Target, a DUF4806 domain-containing protein from Ignelater luminosus: MKTKRLSTIGGSSVRNTTMNMLKYLLTNQVAMKFNWSGKDKKPFKKTKMCCAIIDAVKLPYGTSGPHTSYLSDKVIKESIQDWLKLAKSRYTYNLKKDT

Starting binder, a nanobody (VHH): QVQLQESGGGLVQAGGSLRLSCAASGSILEFFSAGWYRQAPGKEREFVAGISPSGRTKYADSVKGRFTISRDNAKNTVYLQMNSLKPEDTAVYYCAVGLGGDPDEFVVTEGEADYWGQGTQVTVSS

The site is a largely helical surface where hydrophobic target residues (Leu25, Val30, Phe34, Met49, Ala52) lie among lysines (Lys2, Lys33, Lys42, Lys46, Lys48). The starting nanobody meets it with CDR1 and CDR3. Numbering is sequential along each chain and follows no antibody scheme. All structures and effects on binding here are computed, not measured. Each variant changes the reference, meaning the best binder so far.

The first variant is p.Glu30Gly/p.Gly101Pro/p.Tyr115Phe, and it is predicted to bind far more loosely than the reference. In the reference, Glu30 forms a salt bridge with target Lys48, Tyr115 hydrogen-bonds to target Thr27, and Gly101 skims the target around Pro43. The changes remove the charge and the hydroxyl and stiffen CDR3. The variant has no reliable pose, and any of them could be responsible.

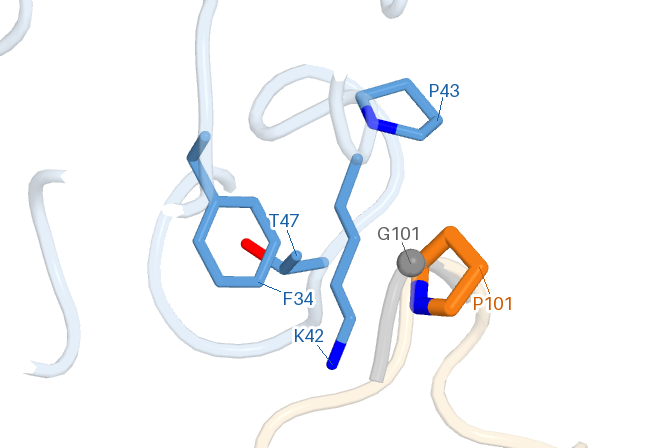
Position 101 in p.Gly101Pro near target Phe34, Lys42, Pro43 and Thr47, with the old side chain gray, the new one orange and target residues blue. In every panel, a dashed line is a polar contact in that particular model; the text goes by what most predictions agree on, which may be fewer bonds.

For p.Glu30Phe/p.Phe32Val, the prediction is much weaker binding. Glu30 gives up its charge beside target Lys2 and Lys48, while Phe32, which rests on target Met49, shrinks. Both could plausibly hurt, but the binder's placement is too uncertain to show how.

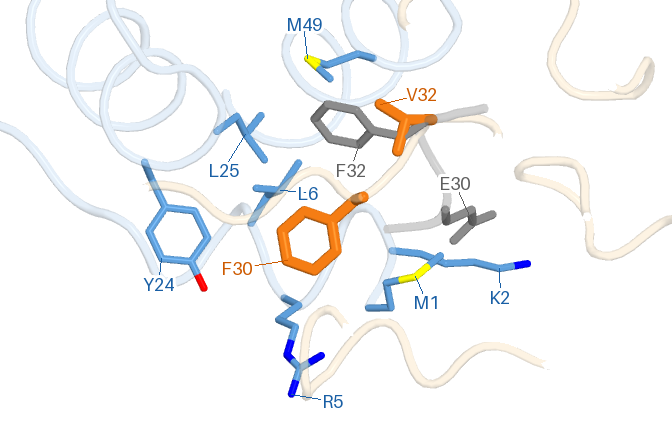
The p.Glu30Phe/p.Phe32Val changes with target Lys2, Tyr24, Leu25 and Met49.

Taken on its own, p.Phe31Val appears to strongly disfavor binding in the model. The Phe31 ring nestles among target Leu6, Leu25, Met49, Ala52 and the side chain of Lys48. Valine is hydrophobic too, but probably too short to span this patch, and no dependable pose remains.

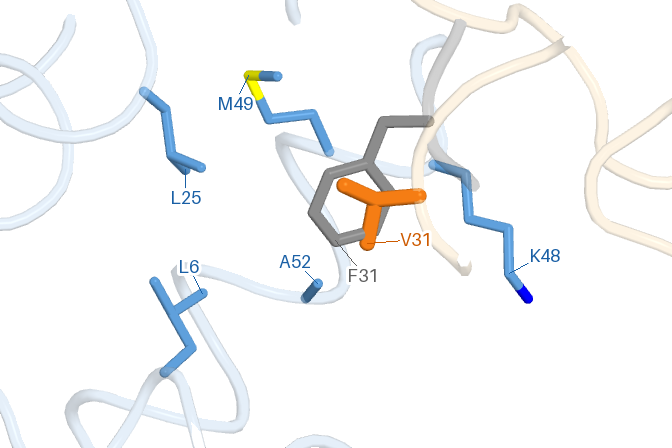
The p.Phe31Val change among target Leu6, Leu25, Lys48, Met49 and Ala52.

For p.Phe31Ile/p.Asp102Ser, the computed verdict is severely detrimental. Isoleucine is larger than valine but still lacks the broad face of a ring, and serine removes a charge that only grazes target Lys46. The pose is unresolved; the valine result makes position 31 the likelier cause.

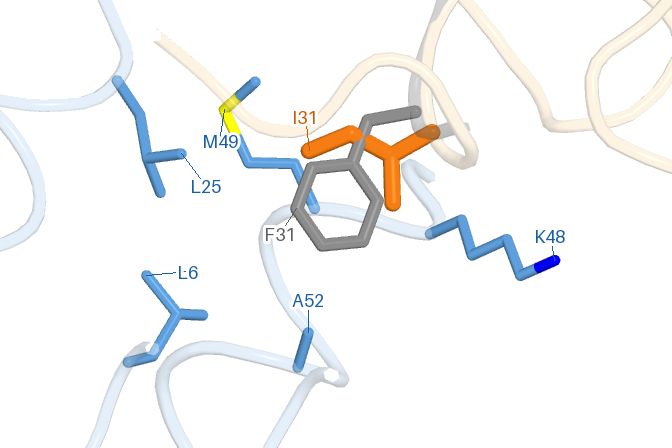
The p.Phe31Ile change laid onto the reference pose, with target Leu25, Lys48 and Met49.

Think of p.Glu30Arg/p.Phe31Thr as a large downgrade to predicted binding. Arginine brings positive charge toward target Lys2 and Lys48, and threonine puts a small polar group where the ring meets Leu25 and Met49. Repulsion and lost packing are both reasonable guesses, with no trustworthy pose to separate them.

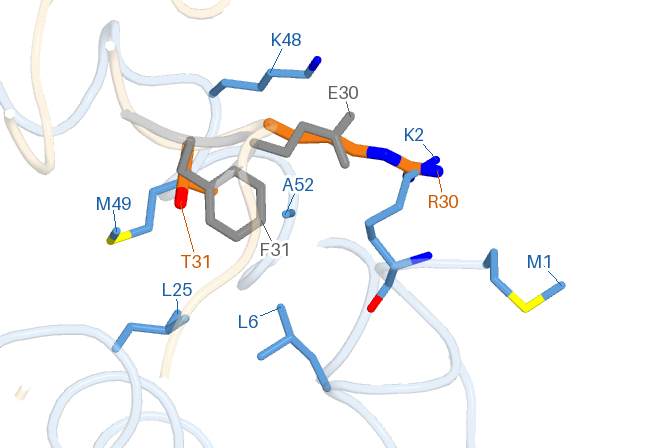
The p.Glu30Arg/p.Phe31Thr changes laid onto the reference pose, with target Lys2, Leu25, Lys48 and Met49.

Next comes p.Phe32Asp/p.Gly100Asn/p.Asp114Asn, expected to be a far looser binder than the reference. A carboxylate replaces the ring against target Met49, a side chain appears near target Lys42, and Asp114 loses the charge that pairs with target Lys33. The model cannot place this variant firmly, and the three effects remain entangled.

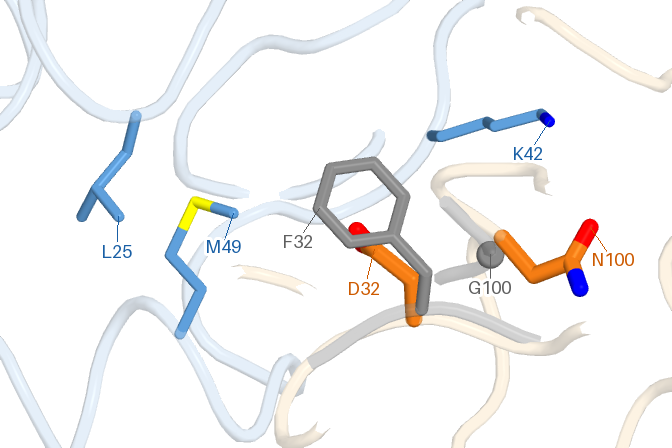
The p.Phe32Asp/p.Gly100Asn changes laid onto the reference pose, with target Leu25, Lys42 and Met49.

With p.Val107Ala, the nanobody is predicted to bind about as well as the reference. Valine and alanine both just brush target Lys42, so trimming this side chain seems to cost little. Binder Glu105 gains a salt bridge to that lysine without a clear benefit, and the change is not kept.

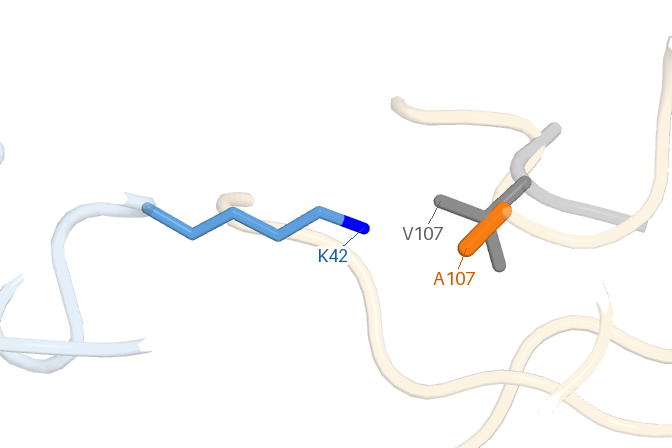
The p.Val107Ala change beside target Lys42.

Taken together, p.Ser27Tyr/p.Gly101Trp appears to disfavor modelled binding. Ser27 hydrogen-bonds to the backbone of target Leu25, and Gly101 lies lightly against target Phe34, Lys42, Pro43, Lys46 and Thr47. Large rings may crowd either spot, though the variant's pose is too doubtful to confirm this.

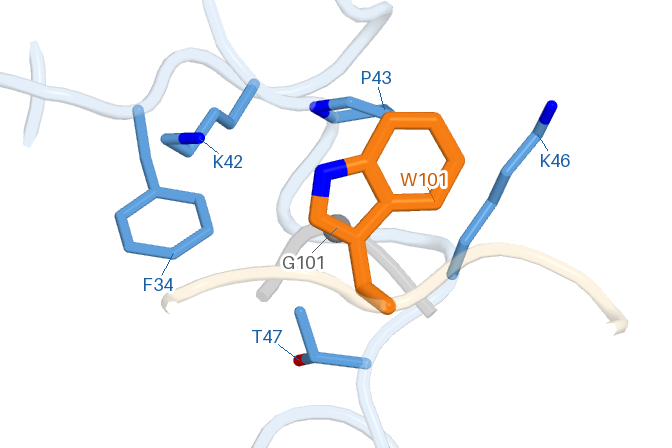
The p.Gly101Trp change with target Phe34, Lys42, Pro43, Lys46 and Thr47.

On p.Phe31Leu/p.Leu99Trp, the predicted verdict is heavily detrimental. Position 31 again loses its ring. Leu99 fits against target Val30, Phe34 and Met49 while its backbone hydrogen-bonds to Lys42, and tryptophan may be too bulky there. No convincing pose emerges, and neither change can be blamed alone.

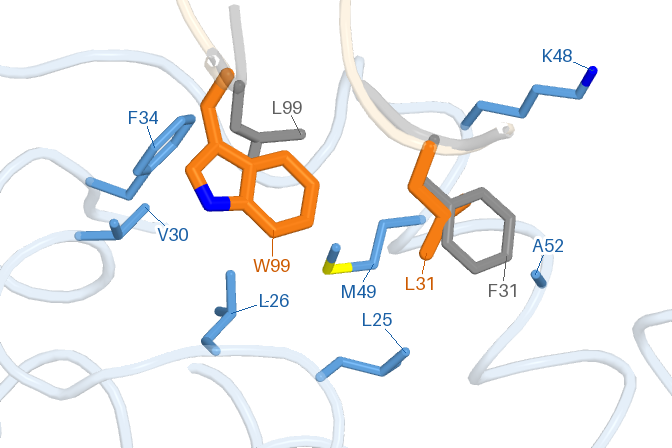
The p.Phe31Leu/p.Leu99Trp changes laid onto the reference pose, with target Leu25, Val30, Phe34 and Met49.

Think of p.Leu99Gly as a major downgrade to computed binding. Glycine could still make the backbone hydrogen bond to target Lys42, but offers nothing to Val30, Phe34 and Met49, and the binder no longer settles in a clear position. Alongside the tryptophan variant, this suggests a need for a medium-sized hydrophobic side chain.

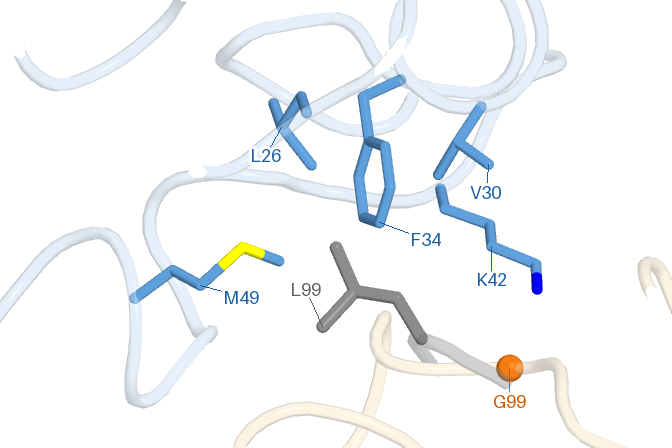
The p.Leu99Gly change with target Val30, Phe34, Lys42 and Met49.

The following variant, p.Glu30Asp/p.Asp102Trp, is modelled as a much looser binder than the reference. Aspartate keeps the charge but has less reach toward target Lys48, while tryptophan replaces an acid near target Lys46 with a large ring. Without a credible pose, the loss cannot be assigned to either.

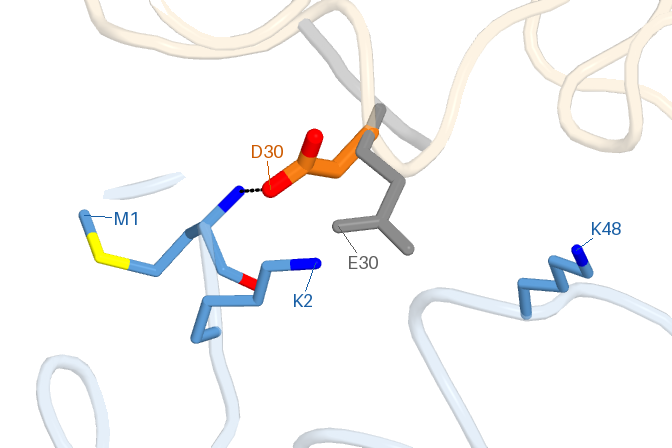
The p.Glu30Asp change near target Met1, Lys2 and Lys48.

With p.Gly100Pro, the nanobody is predicted to bind more tightly. Proline makes the same light contact with target Phe34, Lys42 and Thr47 as glycine, so contacts do not explain the gain. It may hold the backbone next to Leu99 in a shape suited to binding. This variant becomes the reference.

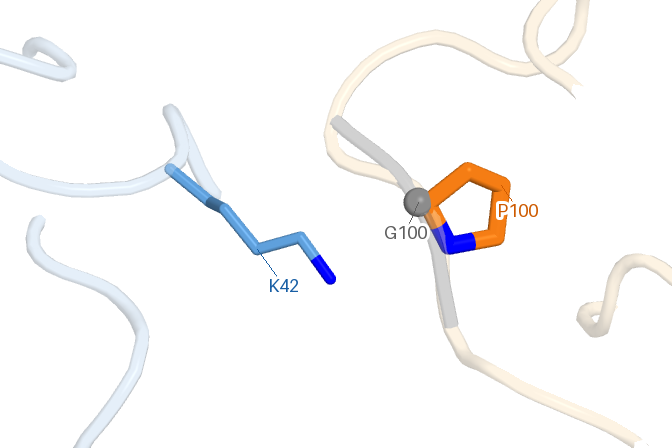
The p.Gly100Pro change beside target Lys42.

As a pair, p.Glu110Pro/p.Glu112Asp appears to favor predicted binding. Position 110 has no lasting target contact before or after, and shortening residue 112 removes a faint contact with target Lys42. The benefit may be indirect, through the shape of CDR3. Both changes join Pro100 in the reference.

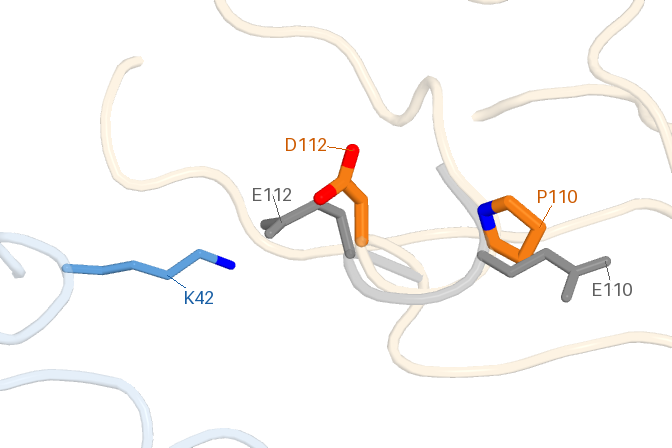
The p.Glu110Pro/p.Glu112Asp changes with target Lys42.

For p.Ser27Gly/p.Glu30Leu/p.Asp102Glu, the modelled verdict is strongly detrimental. In the current reference, Ser27 only grazes target Lys2, Asp102 grazes target Lys46, and Glu30 still pairs with target Lys48. Leucine cannot form that salt bridge, but the pose is uncertain and the other changes may contribute.

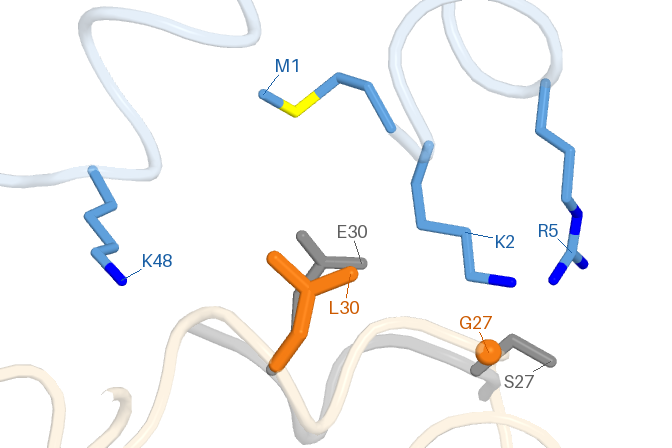
The p.Ser27Gly/p.Glu30Leu changes with target Met1, Lys2, Arg5 and Lys48.

Think of p.Pro100Gly/p.Pro110Glu as a downgrade to expected binding. Position 100 still brushes target Phe34 and Thr47, and position 110 stays clear of the target. CDR1 actually gains contacts: Ser27 hydrogen-bonds to the backbone of target Leu25, and Ile28 rests on target Lys2 and Tyr24. The decline despite these gains fits the idea that one or both prolines help by restraining CDR3.

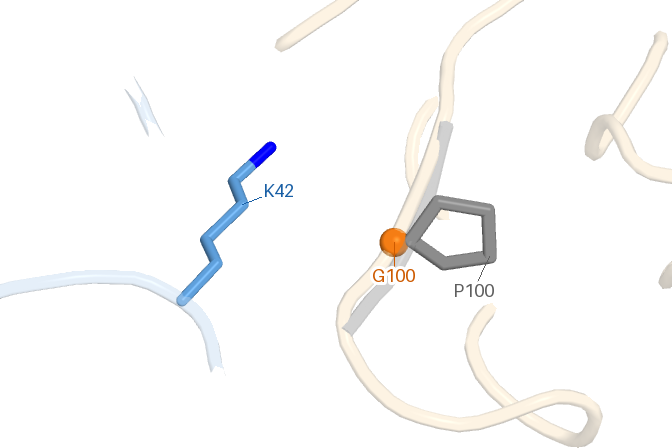
The p.Pro100Gly change beside target Lys42.

The variant p.Ser27Leu/p.Ile28Phe/p.Thr109Arg is computed to be a tighter binder than the reference. Where Ile28 only skims target Leu25, Phe28 lies against both Tyr24 and Leu25, a good match for an aromatic ring. Leu27 and Arg109 make no persistent target contact, and the salt bridge from Glu30 to target Lys48 disappears. Phe28 is the most visible explanation, though it is not tested alone. All three changes are kept.

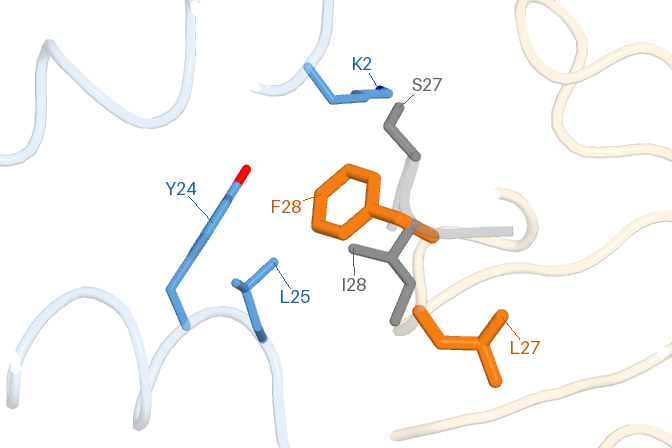
The p.Ser27Leu/p.Ile28Phe changes with target Lys2, Tyr24 and Leu25.

The best design overall is p.Ser27Leu/p.Ile28Phe/p.Gly100Pro/p.Thr109Arg/p.Glu110Pro/p.Glu112Asp, with a confidently modelled interface and far better predicted binding than the start.

Final sequence: QVQLQESGGGLVQAGGSLRLSCAASGLFLEFFSAGWYRQAPGKEREFVAGISPSGRTKYADSVKGRFTISRDNAKNTVYLQMNSLKPEDTAVYYCAVGLPGDPDEFVVRPGDADYWGQGTQVTVSS

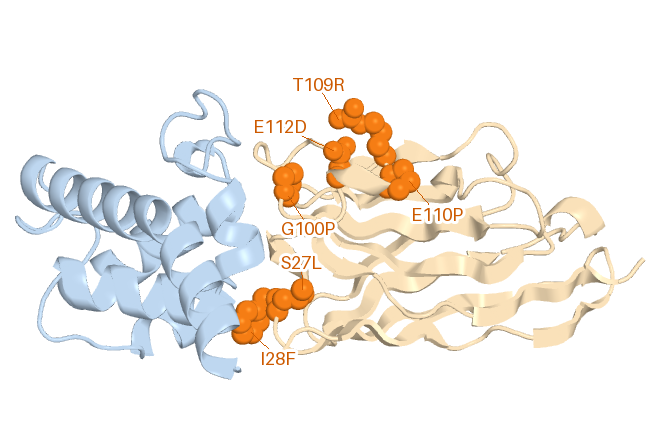
The whole final complex, with the target pale blue, the binder pale orange and side chains that differ from the start as orange spheres.

For this target, the predictions favor a hydrophobic center built on two binder residues: an aromatic Phe31 against target Leu25, Lys48, Met49 and Ala52, and Leu99 against target Val30, Phe34 and Met49, with its backbone bonded to Lys42. Shrinking either is enough to cause a large predicted loss. Phe28 extends the packing to target Tyr24, and Pro53 in CDR2 rests on target Lys48. Beside target Val30, the acid of Asp114 pairs with Lys33 and the hydroxyl of Tyr115 bonds to Thr27; both seem worth keeping, though neither is changed in isolation. Proline is favored at binder position 100, as is the Pro110/Asp112 pair, probably for loop shape.

The predictions argue against smaller side chains at binder positions 31 and 99. More tentatively, since the evidence comes from combined changes, they discourage tryptophan at 99, 101 or 102 and replacing Phe32, Gly101 or Glu30, although the best design does without Glu30's salt bridge.